# Mutations in an antibody Fv designed against a DUF1870 family protein

Target, a DUF1870 family protein from Enterobacteriaceae: MNALELQAIRHIFAMTVEESARYIARDDNVVAWQQWEKGEREIPDDIVRICSEMKAKRKLRINAIIDKIKGVLEILCHSSNI

Starting Fv, numbered sequentially along each chain: VH: QVQLVQSGAEVKKPGSSVKVSCKASGGSSSIYEVSWVRQAPGQGLEWMGWIIAFLGLSNYAQKFQGRVIITADESSNTAYMELNSLKSEDTAVYYCAKIYSTRRRGGGGSYFTYSFIWGQGTMVTVSS VL: DIVLTQTPLSLPVSLGDQASISCRSSQSVISYSGTNRLHWYLQKPGQSPKLLIYKASNRASGVPDRFSGSGSGTDFTLKISRVEAEDLGVYFCSQSLGWSDYTFGAGTKLELK

The predicted pose of the binder on its target:
């Protein structure tokens, strides 16, 4: 994971740098997070892992919504034949 | 001014389950991260687990893995801890705690202040 | 798991004495930004724990200046310069580093001789 990918993940979750430093990095200020996004410091492996878990849970939630929408559309199509 | 209000005391039989609620109210009343800690009579504090609801992430202490389920309902600002397969040694006061808060201060910087807000505790007694 | 070892487990004092409590961590509790994620609580009977010191050395709001915290990395100390009756109770250190389990020391009971 590089600095641009880290920043993209933060934007996907609509998080500020402050929120990301607090909730993802579990840190007291924004300094380390800013350094990672600027490419000034290597992103730690645990931060990469947590971001991957967040992405996986978001993808699973999105797919569940899509499946529900497909199910509703199928019902509506069949109900018009009844 | 944030307060954490927990559900009332419970008496349970061995082998049953308990679900304790923790509602945040007052001030900024968001349940973003909540920890659960218990204290057996005359004993120290024992961390059980936490949840970060908006990330969809939780973590449980190894001792409770498989027996504890921590959840949150953001719409009601309420967190829950469910402990299954209760034993007499699970008799304790159960606390929820909100360990993080964010506060922006003057002086041209962003600062995190830790707000360590504890619920009043919920006594759970497990007896036959 | 990060293990916190408190010493002593019991600390008998007279009012006005200086008291000193140690907390040793099995691993460094320094965050990515270089801050110590080690905190001190006081618990009185029948009450929830109350925060005294956060991030090793910062007094919480309303905590008297007779309380001070020091240390870094693995070794931490809480000092009370002149013990008052309201200071009696059980003191816990606690750590909140990263995604690891939060842990507590076993506690130190501050009590009258």
């Amino acid at each position: 994971m590089n600095a641009l990918e880290l920043q993209a993940i933060r934007h996907i979750f609509a998080m500020t740098v402050e929120e990301s430093a607090r909730y993802i990095a579990r840190d007291d200020n924004v300094v380390a997070w800013q350094q990672w996004e600027k490419g000034e410091r290597e992103i730690p492996d645990d931060i990469v892992r947590i971001c991957s878990e967040m992405k996986a849970k978001r993808k699973l939630r999105i797919n569940a919504i899509i499946d529900k929408i497909k199910g509703v559309l199928e019902i509506l199509c069949h109900s018009s034949n009844i | 001014q944030v307060q954490l209000v927990q559900s009332g005391a419970e008496v349970k039989k061995p082998g049953s389950s308990v679900k304790v609620s923790c509602k945040a109210s007052g001030g900024s009343s968001s349940i973003y991260e909540v920890s659960w800690v218990r204290q057996a009579p005359g004993q120290g504090l024992e961390w059980m687990g936490w949840i970060i609801a908006f990330l969809g992430l939780s973590n449980y202490a190894q001792k409770f893995q498989g027996r504890v389920i921590i959840t949150a309902d953001e719409s009601s600002n309420t967190a829950y801890m469910e402990l299954n397969s209760l034993k007499s040694e699970d008799t304790a006061v159960y606390y929820c705690a909100k360990i993080y808060s964010t506060r922006r201060r003057g002086g041209g910087g962003s600062y995190f202040t830790y707000s360590f807000i504890w619920g009043q505790g919920t006594m759970v007694t497990v007896s036959s | 798991d990060i293990v916190l070892t408190q010493t002593p487990l019991s600390l008998p004092v007279s009012l006005g004495d200086q008291a000193s409590i140690s907390c040793r961590s099995s691993q460094s509790v320094i965050s990515y930004s270089g801050t110590n994620r080690l905190h001190w609580y006081l618990q009185k009977p029948g009450q929830s724990p109350k925060l005294l010191i956060y991030k090793a050395s910062n007094r919480a709001s309303g905590v008297p200046d007779r309380f001070s915290g020091s240390g870094s990395g693995t070794d931490f100390t809480l000092k009370i310069s002149r013990v008052e009756a309201e200071d009696l109770g059980v003191y816990f250190c606690s750590q909140s580093l990263g995604w690891s389990d939060y842990t507590f020391g076993a506690g130190t009971k501050l009590e009258l001789k």

All structures, and all gains, losses and neutral effects, were computed rather than measured.

## Mutant 1

Heavy-chain T102->W (CDR-H3) was combined with light-chain Y32->V (CDR-L1) and W99->L (CDR-L3). Predicted affinity fell far below that of the template, the best design so far, and no reliable complex could be modelled. Heavy-chain T102 had only grazed target R22. Light-chain Y32 had contacted target W36, P44 and I47 and hydrogen-bonded to R41 and D46, while light-chain W99 had rested against target R26 and I50 and bonded to the I24 backbone. Losing these aromatics was a plausible cause, although no mutation was isolated.

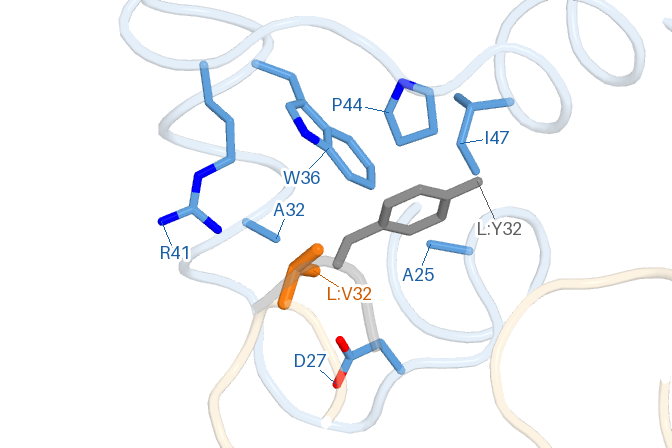
Light-chain Y32->V near target W36, R41, P44 and I47, with the old side chain gray, the new one orange and target residues blue. In every panel, a dashed line is a polar contact in that particular model; the text counts only contacts that most of the models share.

## Mutant 2

Light-chain T35->I (CDR-L1) left predicted affinity about the same. Isoleucine stayed against target D28 but could not reproduce threonine's hydrogen bond to it, suggesting that this bond contributed little. The template was kept.

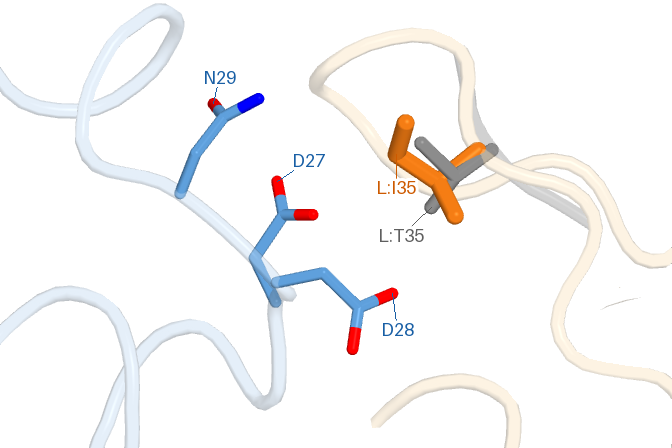
Light-chain T35->I beside target D27, D28 and N29.

## Mutant 3

With light-chain T35->D, the predicted effect was positive, and this mutant became the template. The side chain exchanged target D28 for contact and a hydrogen bond with N29. Nearby, light-chain S33 switched its bond from the side chain of target N29 to its backbone, heavy-chain F112 left that residue, and light-chain R37 lost a bond to the target R26 backbone. A better fit around N29 may have outweighed the repulsion expected between the new aspartate and target D27.

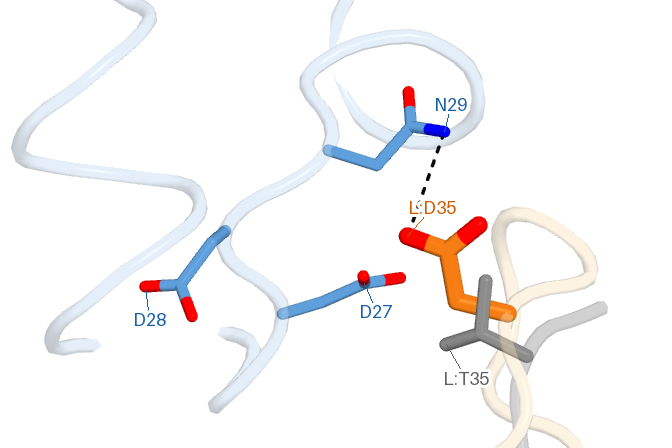
Light-chain T35->D beside target D27, D28 and N29.

## Mutant 4

Heavy-chain E33->G (CDR-H1) and W50->F (CDR-H2), together with light-chain S33->T (CDR-L1), gave much lower predicted affinity and no dependable model of the complex. In the template, heavy-chain E33 formed salt bridges with target R22 and R26, and heavy-chain W50 lay against the latter. Light-chain S33 hydrogen-bonded to target D27 and the backbones of N29 and A32. Removing the charge, shrinking the ring or crowding the serine site could each have contributed.

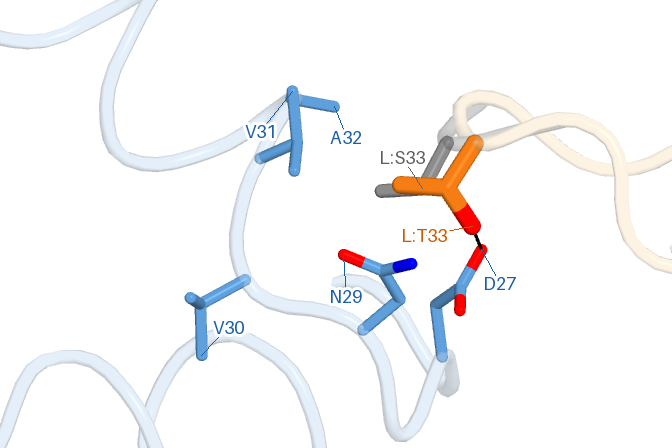
Light-chain S33->T near target D27, N29 and A32.

## Mutant 5

A mutant carrying heavy-chain I52->V and G56->E (CDR-H2) plus light-chain S96->T (CDR-L3) was predicted to bind better, and all these mutations entered the template. Heavy-chain E56 retained glycine's backbone hydrogen bond to target K57 and added a salt bridge with R61. Heavy-chain V52 still touched target Y23, and heavy-chain L57 gained contact with target I50. Light-chain position 96 had no consistent partner before or after. The new charge pair was an appealing explanation, but it was not tested separately.

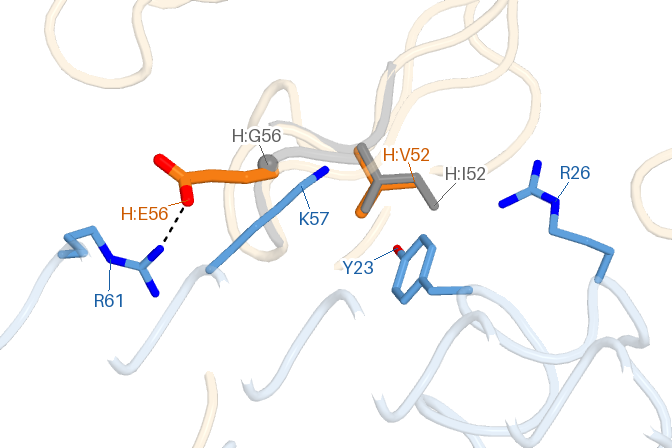
Heavy-chain G56->E and I52->V with target Y23, R26, K57 and R61.

## Mutant 6

Heavy-chain E33->L had a large negative predicted effect. Leucine still touched target Y23 and R26, but the salt bridge to R26 was gone. This arginine apparently needed a countercharge, for which nonpolar contact was a poor substitute.

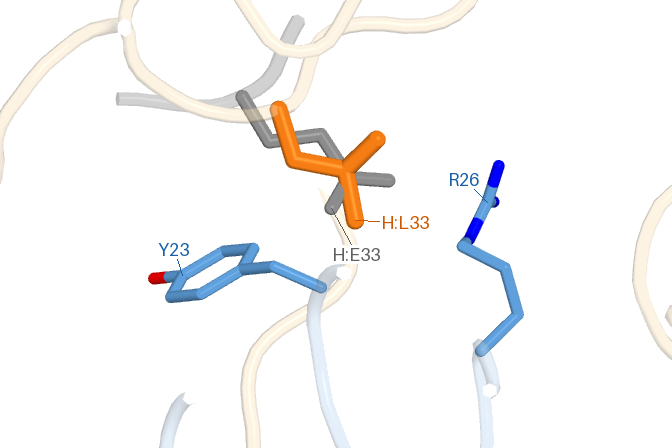
Heavy-chain E33->L with target Y23 and R26.

## Mutant 7

Heavy-chain E33->D was joined by I99->K and F112->Y in CDR-H3, with little change in predicted affinity. Heavy-chain D33 preserved the salt bridge to target R26. Heavy-chain K99, replacing a residue without steady contacts, paired with target D28 but approached the like-charged R22. Heavy-chain Y112 lost phenylalanine's contacts with target E18 and R22. Gains and losses may have cancelled, and the template was unchanged.

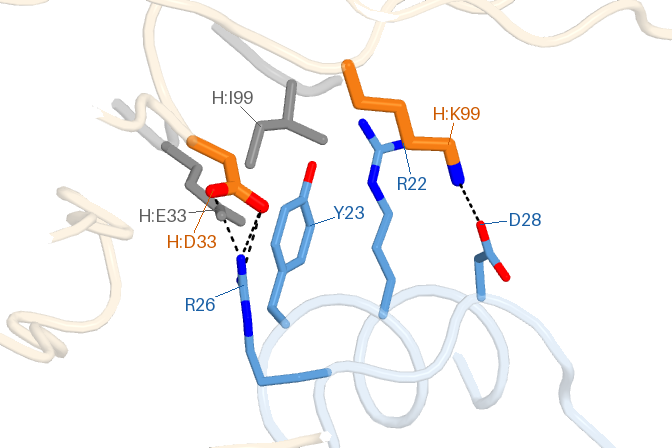
Heavy-chain E33->D and I99->K with target R22, Y23, R26 and D28.

## Mutant 8

On its own, heavy-chain F112->Y was predicted to be neutral. The ring moved from target E18 and R22 to D28, suggesting that this part of CDR-H3 did not depend on one particular resting place.

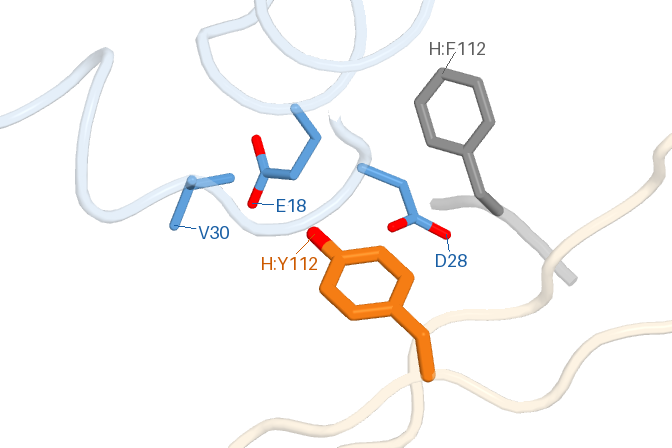
Heavy-chain F112->Y near target E18, D28 and V30, with the old binder superposed on the new pose.

## Mutant 9

Predicted affinity fell with heavy-chain L57->M (CDR-H2). Methionine kept leucine's contacts with target I50 and M54 and also reached E53 and K57, so lost contacts did not explain the decrease. Branched, less flexible leucine may simply have fitted this hydrophobic patch better.

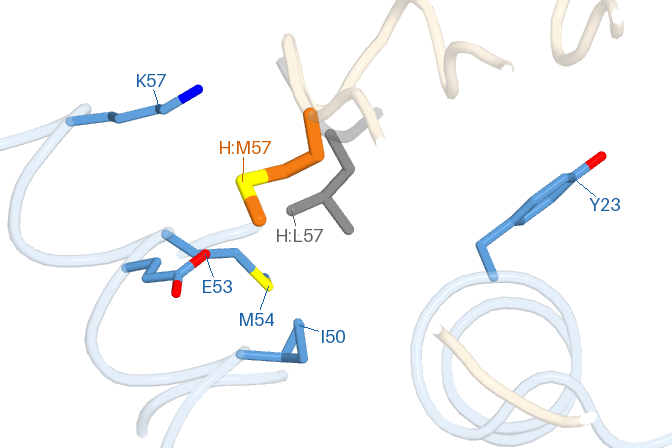
Heavy-chain L57->M near target I50, E53, M54 and K57.

## Mutant 10

Combining heavy-chain E33->D, F112->Y and S115->E (CDR-H3) produced no clear predicted effect. Heavy-chain D33 bridged to target R22 as well as R26, heavy-chain Y112 touched target E18, and position 115 remained without a steady partner. Heavy-chain Y100 gained contact with target R26, but heavy-chain K98 came close to the like-charged target R22, and light-chain S31 and the S33 backbone lost hydrogen bonds to target D27. These shifts may have offset one another.

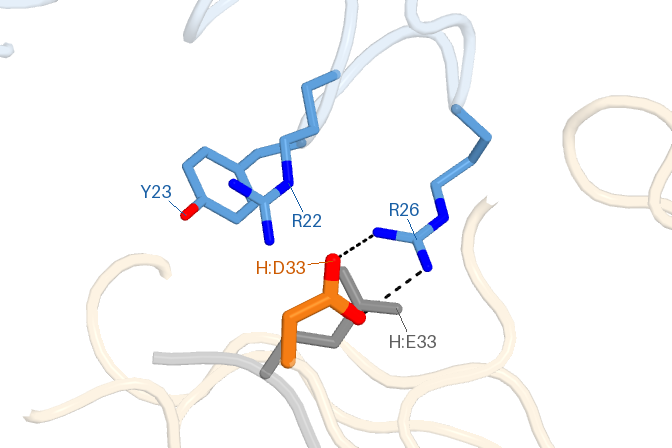
Heavy-chain E33->D with target R22, Y23 and R26.

## Mutant 11

With heavy-chain L57->E and light-chain S33->Y and D35->Q, the Fv was predicted to bind far worse, and its placement on the target was uncertain. The mutations put a charge where leucine had met target I50 and M54, introduced a bulky ring where serine had bonded to target D27, N29 and A32, and replaced the aspartate beside target N29. The first two seemed chemically unsuitable, but their effects could not be separated.

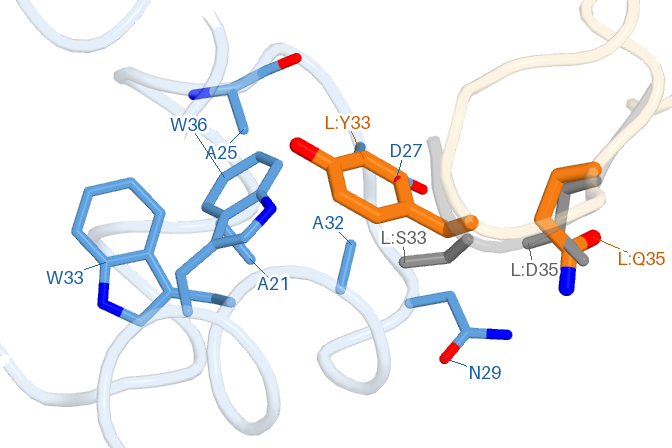
Light-chain S33->Y and D35->Q near target D27, N29, A32 and W36, with the mutant superposed on the template's pose.

## Mutant 12

Heavy-chain E33->D alone left predicted affinity essentially unchanged. The shorter acid still touched target Y23 and formed the salt bridge with R26. Set against the leucine mutant, this suggested that charge mattered more here than side-chain length.

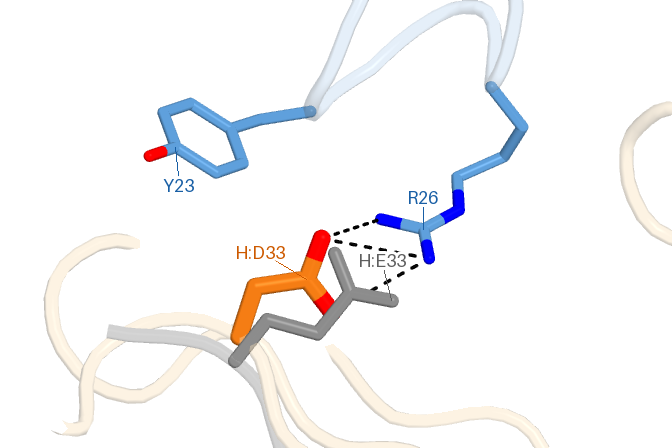
Heavy-chain E33->D with target Y23 and R26.

## Mutant 13

Heavy-chain E33->D, V34->I (CDR-H1) and F112->Y together were predicted to bind about as well as the template. Heavy-chain D33 kept its pairing with target R26, and neither residue at position 34 engaged the target consistently. Heavy-chain Y112 traded phenylalanine's contacts for a hydrogen bond to target E18, with no evident net benefit.

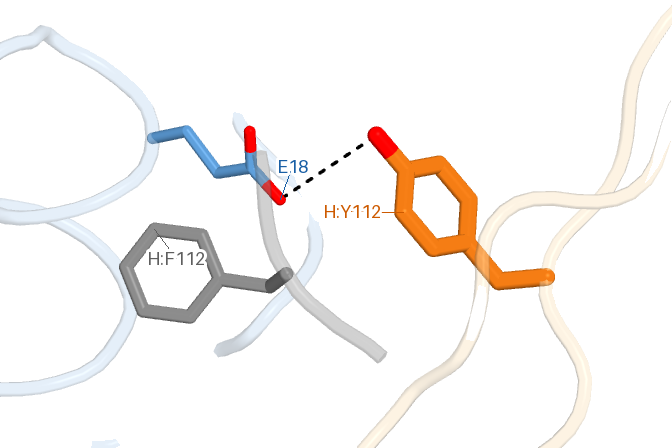
Heavy-chain F112->Y near target E18, with the old binder superposed on the new pose.

## Mutant 14

After light-chain S33->Q, predicted affinity was much lower. Glutamine kept the backbone hydrogen bond to target D27 and the bond to the A32 backbone, and newly touched V31. However, it lost serine's side-chain bond to target D27 and its bond to the N29 backbone. The longer amide probably could not occupy the position that a small hydroxyl had filled against this target loop.

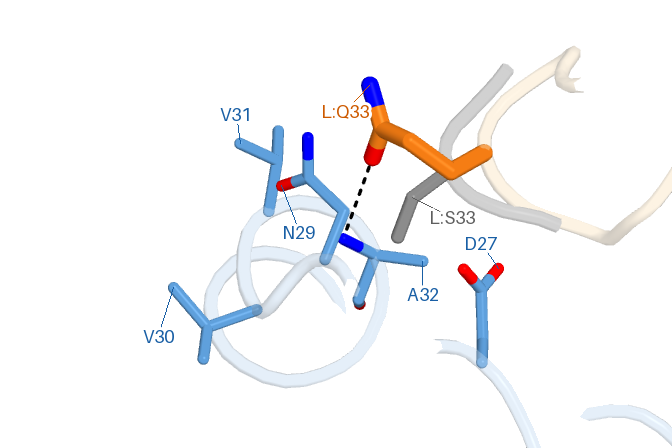
Light-chain S33->Q near target D27, N29, V31 and A32.

## Mutant 15

For heavy-chain E33->D, F112->Y and Y114->I (CDR-H3), the predicted effect was neutral. Heavy-chain I114 stayed against target D28 without tyrosine's hydrogen bond, heavy-chain Y112 shifted to target D28, N29 and V30, and heavy-chain D33 held the bridge to target R26. Light-chain S31 and the S33 backbone lost their bonds to target D27. The missing bonds appeared dispensable, at least in this combination.

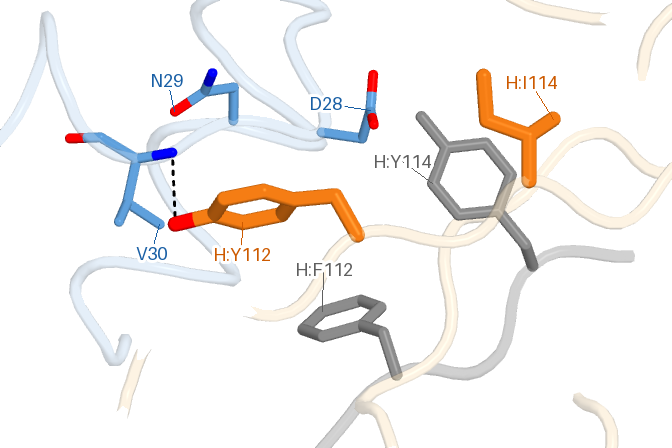
Heavy-chain F112->Y and Y114->I near target D28, N29 and V30, with the old binder superposed on the new pose.

## Mutant 16

Light-chain S31->A (CDR-L1) made little difference to predicted affinity. Alanine still touched target D27 but could not hydrogen-bond to it, and light-chain S33 lost its bonds to the backbones of target N29 and A32. That serine did keep its bonds to D27, hinting that its side-chain bond there, or its small size, was what glutamine had failed to supply.

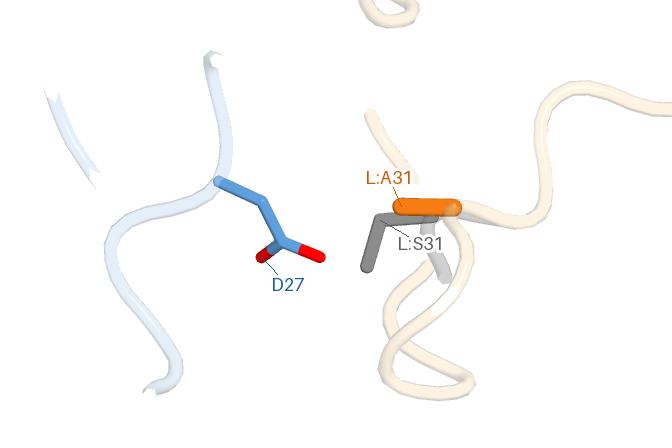
Light-chain S31->A beside target D27.

## Mutant 17

With heavy-chain Y32->K (CDR-H1), predicted affinity stayed near that of the template. Lysine preserved the contact with target Y23 and added a salt bridge to E19. The charge pair may only have compensated for the lost ring and the cost of shedding water.

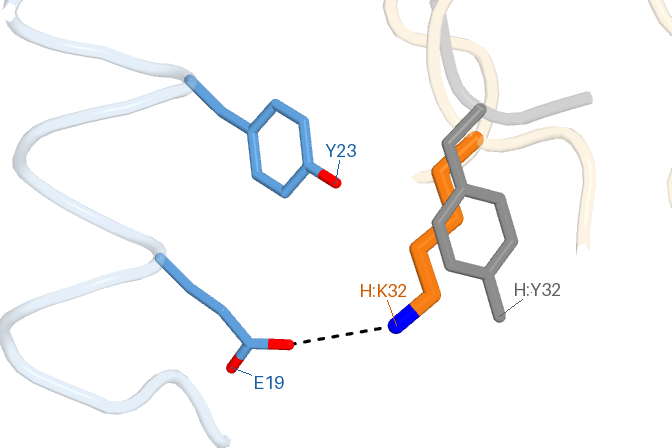
Heavy-chain Y32->K with target E19 and Y23.

## Mutant 18

Heavy-chain Y32->K, F112->Y and T113->E (CDR-H3) together neither raised nor lowered predicted affinity appreciably. Heavy-chain K32 again paired with target E19, and heavy-chain Y112 hydrogen-bonded to target E18 while leaving R22. Position 113 had no consistent partner as threonine or glutamate. Extra polar contacts on this acidic patch seemed to offer little.

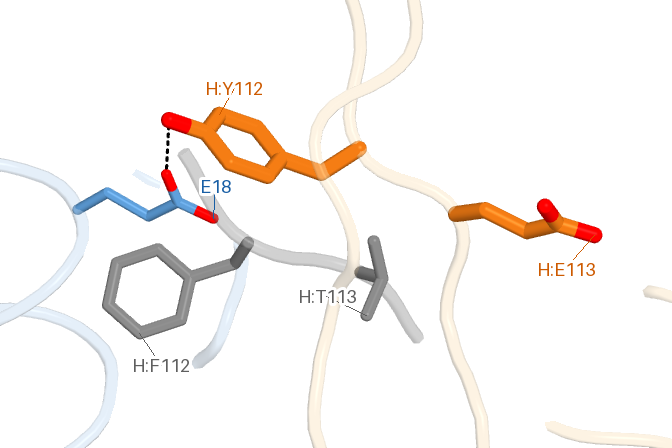
Heavy-chain F112->Y and T113->E near target E18, with the old binder superposed on the new pose.

## Final design and target preferences

The best design was mutant 5, carrying light-chain T35->D and S96->T and heavy-chain I52->V and G56->E. Its predicted affinity was far higher than that of the starting Fv, and its interface was modelled with confidence.

Final sequence: VH: QVQLVQSGAEVKKPGSSVKVSCKASGGSSSIYEVSWVRQAPGQGLEWMGWIVAFLELSNYAQKFQGRVIITADESSNTAYMELNSLKSEDTAVYYCAKIYSTRRRGGGGSYFTYSFIWGQGTMVTVSS VL: DIVLTQTPLSLPVSLGDQASISCRSSQSVISYSGDNRLHWYLQKPGQSPKLLIYKASNRASGVPDRFSGSGSGTDFTLKISRVEAEDLGVYFCSQTLGWSDYTFGAGTKLELK

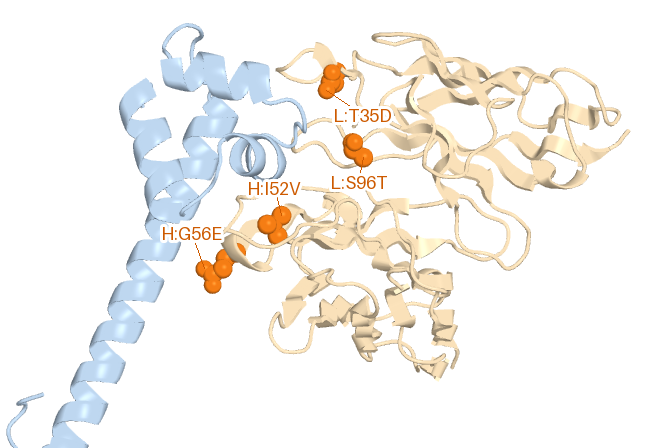
The final complex, with the target pale blue, the binder pale orange and side chains that differ from the start shown as orange spheres.

The predictions favored an acid, glutamate or aspartate, at heavy-chain 33 facing target R26, and serine at light-chain 33 beside target D27. They preferred leucine to methionine at heavy-chain 57, against target I50 and M54, and aspartate to threonine at light-chain 35, near target N29. Glutamate at heavy-chain 56, facing target R61, was favored as part of a combination.

Light-chain Y32 and W99 and heavy-chain W50 supplied aromatic contacts in the model and seemed worth keeping, although they were replaced only in combined mutants. Heavy-chain F54 and L55 covered the nonpolar surface around target M15 and were never varied. Heavy-chain 32 and 112 and light-chain 31 tolerated the substitutions tried, without predicted gain.

The changes to avoid, according to the predictions, were removing the countercharge to target R26, putting a long or bulky side chain at light-chain 33, and giving up leucine at heavy-chain 57 merely to reach more of the target.